Q: A leucine on a strand of the target, the 60S ribosome subunit biogenesis protein NIP7 homolog, meets both a helix and a strand of a 78-residue minibinder.

The target is: MRDLKKDEFDKVVAKLQKYIKDVDELLNRPDDKYNFYYHRDRVFYCRSTLAKHAASIKKKHLLSFGTCIGRFSKTGNFKLHITALDFLSPYAMFRVWLKASAEQQFLYGQNVLRSGVAKMSDNTPQYAGVVAMNMSDMPLVMVSGLLPSHLCK

The starting binder is: MIRRKKKLRRLLRKIIKIARKLGAPVIYPPDDDYSEVLSRLFKRFDKAILEVIKKLVKKGKAVFLDLKDHQNIIIKED

Predicted starting complex, target first:
Amino acid sequence: MRDLKKDEFDKVVAKLQKYIKDVDELLNRPDDKYNFYYHRDRVFYCRSTLAKHAASIKKKHLLSFGTCIGRFSKTGNFKLHITALDFLSPYAMFRVWLKASAEQQFLYGQNVLRSGVAKMSDNTPQYAGVVAMNMSDMPLVMVSGLLPSHLCK
Amino acid sequence: MIRRKKKLRRLLRKIIKIARKLGAPVIYPPDDDYSEVLSRLFKRFDKAILEVIKKLVKKGKAVFLDLKDHQNIIIKED
């Protein structure tokens, strides 16, 4: 395991800040300081105390630590994975809430139409990162870039 | 063999010392509810790494420390 290089860190932050205003909300949490670590092409989000213990484990024996939030592609782009959802969702700038019927369609891999949206954060930009929620406020997925036509206004 | 058990014991002792300092359980394959425990612990891994972990745990070649705050350490024998 190692710290991210500056260019790697900037790529991770750029992806995260599509969804959250300030990455420091993830790094400077009330319970501990957290950081991003590189290990075997993956990025791990880990509290500092746990990372100290993980660092004492030989690289060949360390399979995982903290929470995996994504991976660098062969082209060097950071790909954010669904595994980051639980840490991003409390700080998400923009949310969309799905009706129960639309949640079922989503869980079975079907497209969700705009009619399946119960409500949405005010003033959500067209290219914003959005966290989709069910009506029980459980986070379901992260969507970024151009909103799909089935979710667009 | 004894060699494989010795490597796993050394890794296990290290993770147990960490667990005692953090007040967290160490988990390795239980006899009777293995698949359910793995499902709950591995929600936060991509599918590729999850399949590697499942194989190693089934073979008794991996152990893990699981924290209540959804942070973990997973170690493996070579």

How do they fit together?

A: Every structure and effect here is predicted, with no binding measurements behind it. That leucine, target L63, joins target S64 in pairing with the binder's second strand, while the binder's first helix lies against target H53 and H61.

Q: What happens with the binder swaps R44H, L67T and I74V?

A: R44, in the second helix, forms a salt bridge with target D86, loop residue L67 touches target L50, and I74 pairs with target L63 and S64. This mutant is expected to enhance affinity and becomes the parent sequence, the base for further swaps. V74 keeps the pairing, H44 and T67 only graze the target, and binder D46 gains contact with target C68. These contacts don't clearly explain the gain.

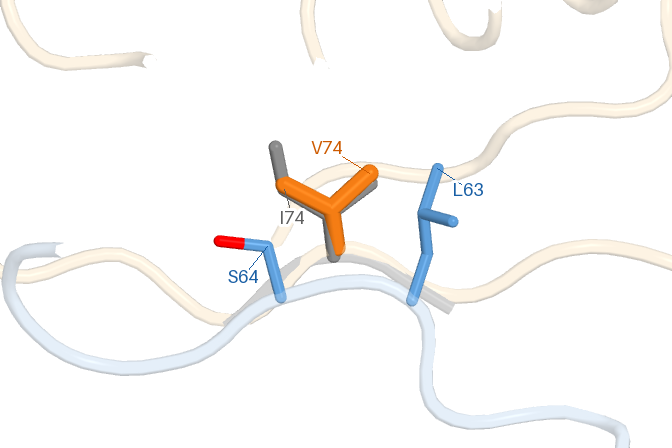
I74V beside target L63 and S64, with the old side chain gray, the new one orange and target residues blue. Throughout, dashed lines are the polar contacts of just the one model drawn; the discussion ignores those that don't recur across predictions.

Q: And K76R?

A: K76, on the strand, hydrogen-bonds to target K60 and H61 but sits near the positive target R40. The swap is expected to enhance affinity and is carried forward. Arginine loses the K60 bond, keeps those to H61 and avoids R40, which probably eases repulsion.

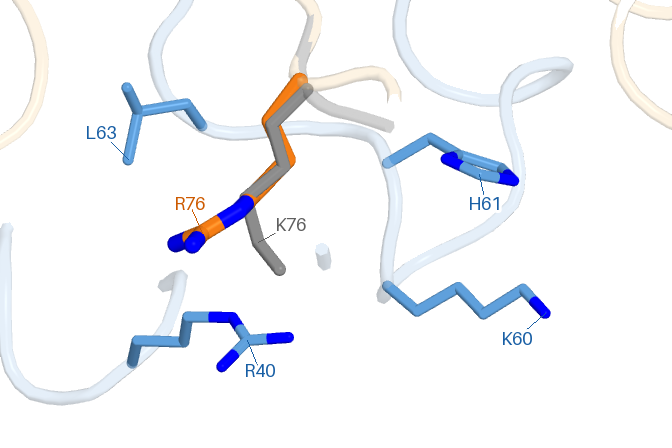
K76R with target R40, K60, H61 and L63.

Q: What about I73N?

A: I73, also on the strand, rests against target L50 and A54. Asparagine is expected to reduce affinity sharply, so isoleucine stays. No reliable binding arrangement emerges, plausibly because a polar amide suits this hydrophobic patch poorly.

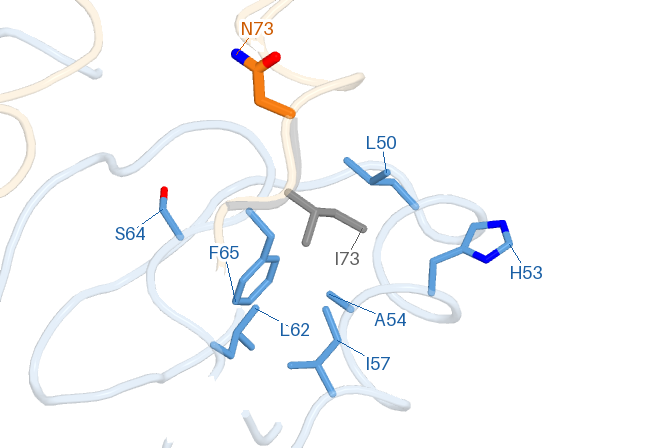
I73N near target L50, H53 and A54.

Q: How do L22I, K68E and V74L fare?

A: L22, in the first helix, touches target H53, loop residue K68 touches target R47, and V74 pairs with target L63 and S64. A large reduction in affinity is expected, and the parent sequence stands. The binder cannot be placed confidently, and no single swap can be blamed.

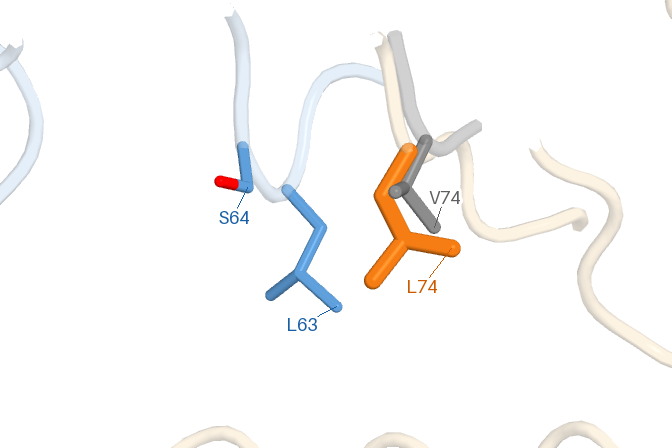
V74L beside target L63 and S64.

Q: And L22Y, I49Y and D69A?

A: L22 meets target H53, while I49, in the third helix, lies against target R42, F44 and C68. Loop residue D69 sits near the similarly charged target D31. Together the swaps are expected to reduce affinity greatly. The complex becomes uncertain, perhaps because the bulky tyrosines cost more than any relief of repulsion returns.

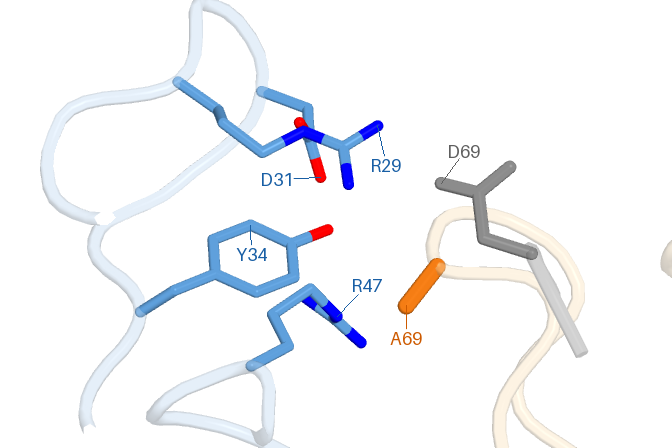
D69A with target R29, D31, Y34 and R47.

Q: What if I49Y comes with L11N and V52E?

A: I49 has those same neighbours, L11 in the first helix touches target H61, and V52 in the third touches target L63. This mutant is expected to reduce affinity steeply. Yet N11 still meets H61, Y49 hydrogen-bonds to the L63 backbone, and E52 forms a salt bridge with target R40. The new polar links may not repay the lost hydrophobic packing.

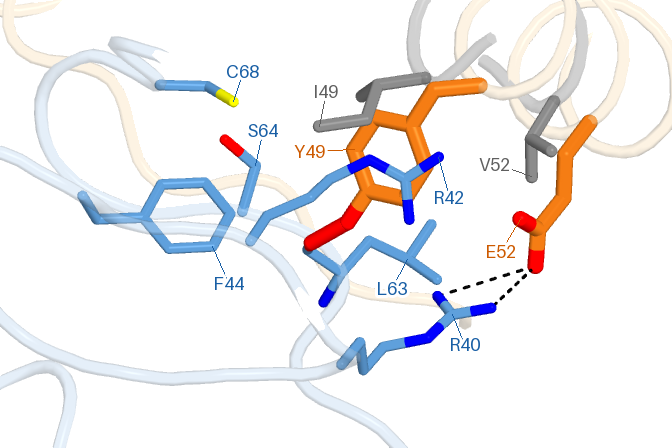
I49Y and V52E among target R40, R42, F44 and L63.

Q: What do H44R and F45Q do?

A: H44 only brushes target T67, T83 and D86, and loop residue F45 leans on target S64. The pair is expected to enhance affinity and joins the parent sequence. R44 now lies against target F87 and hydrogen-bonds to target T67, and its backbone bonds to that of target C68. Q45 bonds to the target G66 backbone, and binder D69 gains a salt bridge with target R47. The starting arginine lacked this arrangement, so the swaps may cooperate.

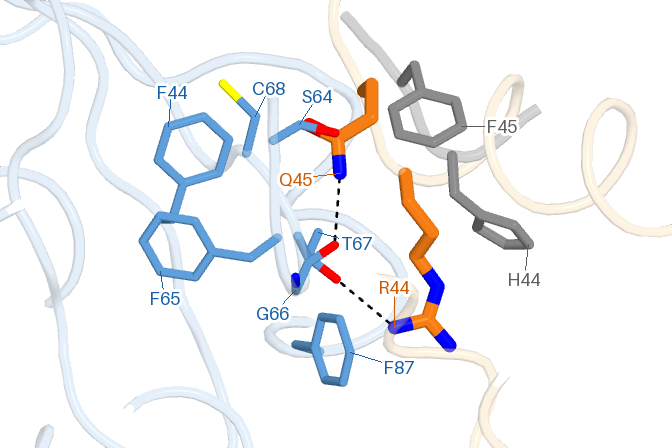
H44R and F45Q with target S64, G66, T67, C68 and F87.

Q: And L11I?

A: L11 rests on target H61. Affinity is expected to stay about the same, so leucine remains. Isoleucine keeps the contact, apparently serving as a similar hydrophobic partner.

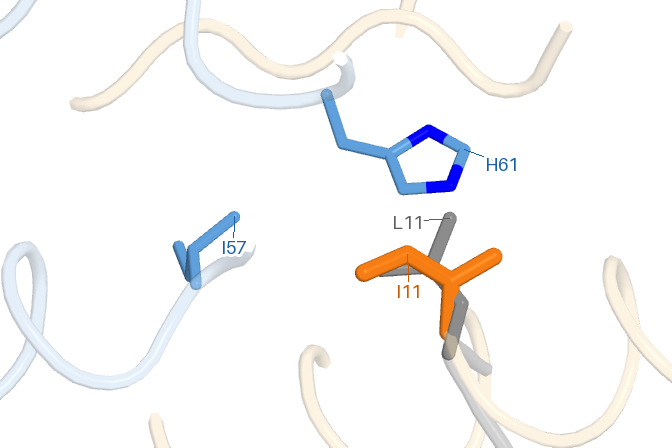
L11I beside target I57 and H61.

Q: What about I18L, L56Y and Q71M?

A: I18, in the first helix, touches target H53 and I57, and L56, in the third, skims target L63. Loop residue Q71 fits against target C46 and G66 and hydrogen-bonds to the target R47 backbone. The combination is expected to reduce affinity greatly. M71 spreads onto neighbours including target Y34 and F87 but loses the hydrogen bond, L18 has no lasting contact, and Y56 remains peripheral. Either loss could matter.

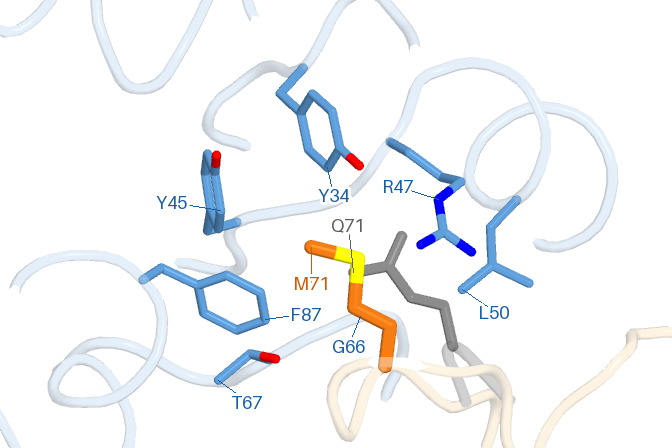
Q71M among target Y34, Y45, R47, G66 and F87.

Q: How about K17R with I53A?

A: K17, in the first helix, has no consistent partner, while I53, in the third, presses on target L63. Much reduced affinity is expected, with no dependable placement of the binder. Alanine probably covers L63 too poorly, though its effect isn't isolated.

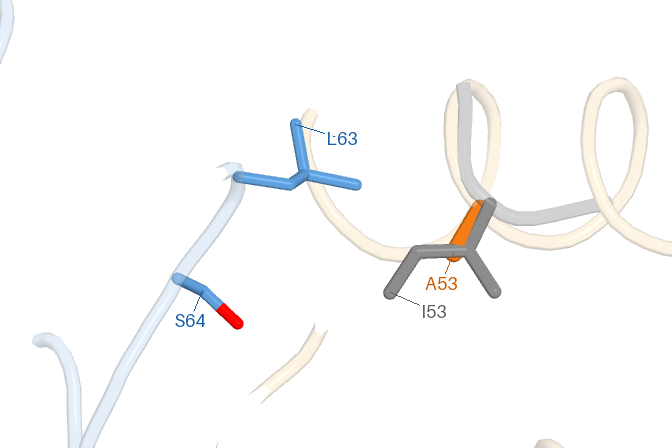
I53A beside target L63 and S64.

Q: And K21G with R44H?

A: K21, in the first helix, touches target H53, and R44 engages target T67, C68 and F87. This mutant is expected to reduce affinity sharply. G21 loses its contact, H44 bonds to target D86 instead, and the salt bridge from binder D69 disappears. Glycine may also loosen the helix. Histidine was part of an earlier gain, so its effect may depend on context.

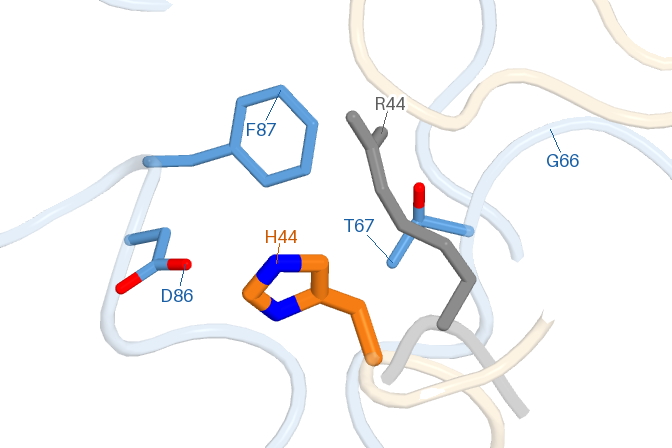
R44H with target G66, T67, D86 and F87.

Q: What does R44Y do alone?

A: R44 again starts against target T67, C68 and F87. Little change in affinity is expected, and the parent sequence keeps arginine. Tyrosine preserves the packing and the C68 backbone bond while hydrogen-bonding to target D86, suggesting that positive charge is dispensable here.

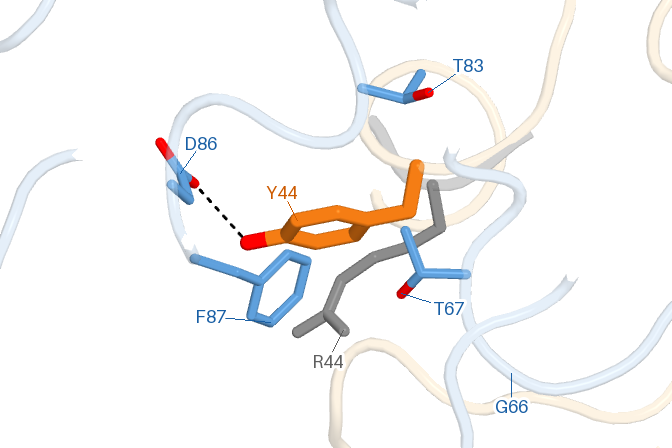
R44Y with target T67, T83, D86 and F87.

Q: What of R4Q, I49W and I73T?

A: R4, in a loop, makes no persistent contact. I49 meets target R42 and F44, and I73 meets target L50 and A54. These swaps are expected to reduce affinity severely, and the binding geometry is unresolved. Tryptophan may crowd its site, while threonine, like asparagine earlier, may be too polar.

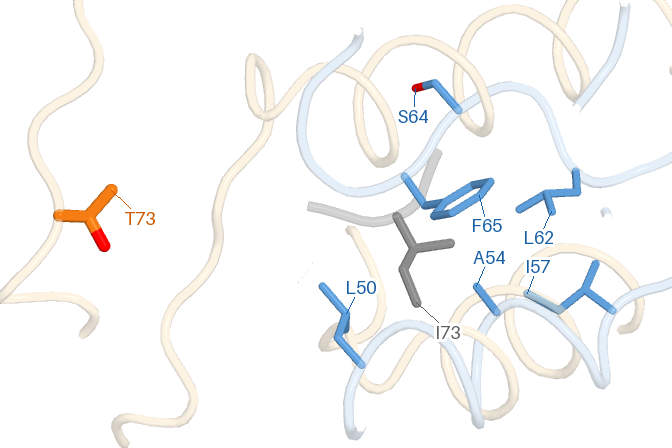
I73T, overlaid on the parent's pose, near target L50, A54 and I57.

Q: And I18E, R44I and N72F?

A: I18 touches target H53 and I57, R44 holds target T67, C68 and F87, and loop residue N72 grazes target S64, F65 and G66. Affinity is expected to fall a long way. No convincing complex results, and placing a charge beside the hydrophobic I57 is just one possible cause.

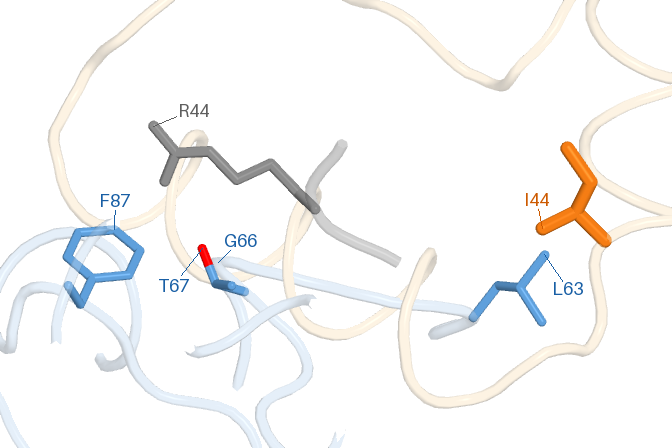
R44I, overlaid on the parent's pose, near target G66, T67 and F87.

Q: What happens when K17R accompanies Q71M?

A: K17 lacks a regular partner, while Q71 touches target C46 and G66 and bonds to the target R47 backbone. The pair is expected to reduce affinity greatly, leaving the binder's position uncertain. Methionine's inability to donate that hydrogen bond is a likely reason, although K17R cannot be excluded.

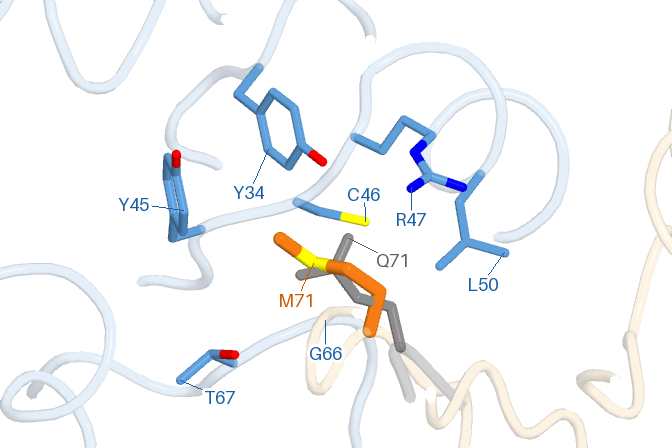
Q71M among target Y45, C46, R47 and G66.

Q: And Q71Y by itself?

A: It replaces the same glutamine against target C46, R47 and G66. This swap alone is expected to reduce affinity sharply. No trustworthy arrangement appears, suggesting that a rigid ring cannot reproduce the slender amide's fit and hydrogen bond.

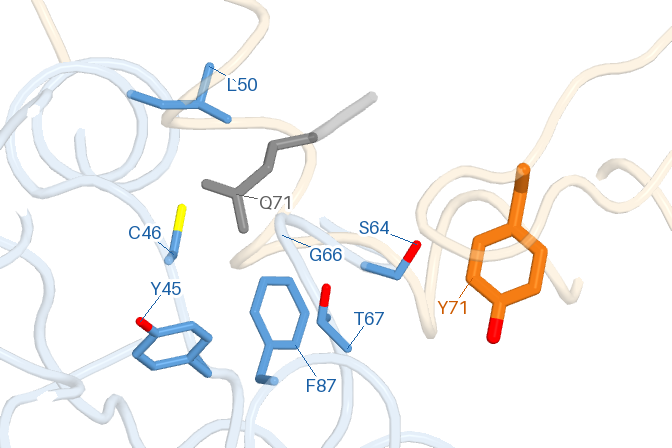
Q71Y, overlaid on the parent's pose, near target Y45, C46 and G66.

Q: Which design comes out best overall?

A: The one carrying F45Q, L67T, I74V and K76R, with R44 restored: MIRRKKKLRRLLRKIIKIARKLGAPVIYPPDDDYSEVLSRLFKRQDKAILEVIKKLVKKGKAVFLDTKDHQNIVIRED

Its interface is confidently predicted, and together its swaps are expected to enhance affinity greatly over the start.

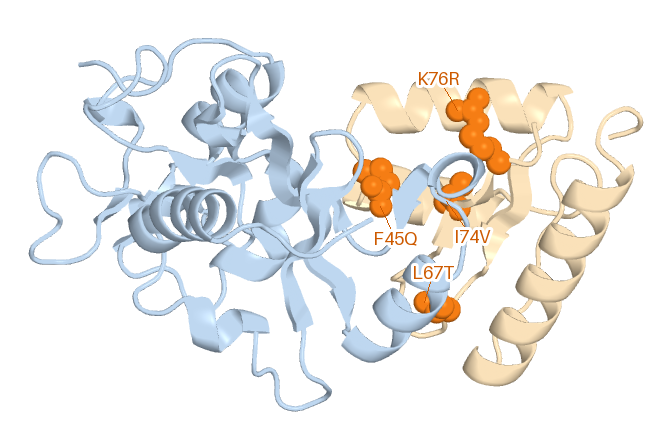
The final complex, with the target pale blue, the binder pale orange and side chains that differ from the start as orange spheres.

Q: What does this target want from a binder?

A: The predictions favor a strand whose backbone pairs with target H61, L63 and S64, carrying hydrophobic I73 against target L50 and A54, and arginine rather than lysine at 76. They favor glutamine at 71 for reaching the target backbone, and arginine or tyrosine at 44 alongside Q45.

Combined swaps suggest, less certainly, keeping medium-sized hydrophobic side chains on the binder's helices: I18 and L22 by target H53, I49 by target F44, and V52 and I53 over target L63. The predictions argue against polar replacements at 73 and, more tentatively, aromatic bulk at 49 or trading snug hydrophobic packing for new polar links.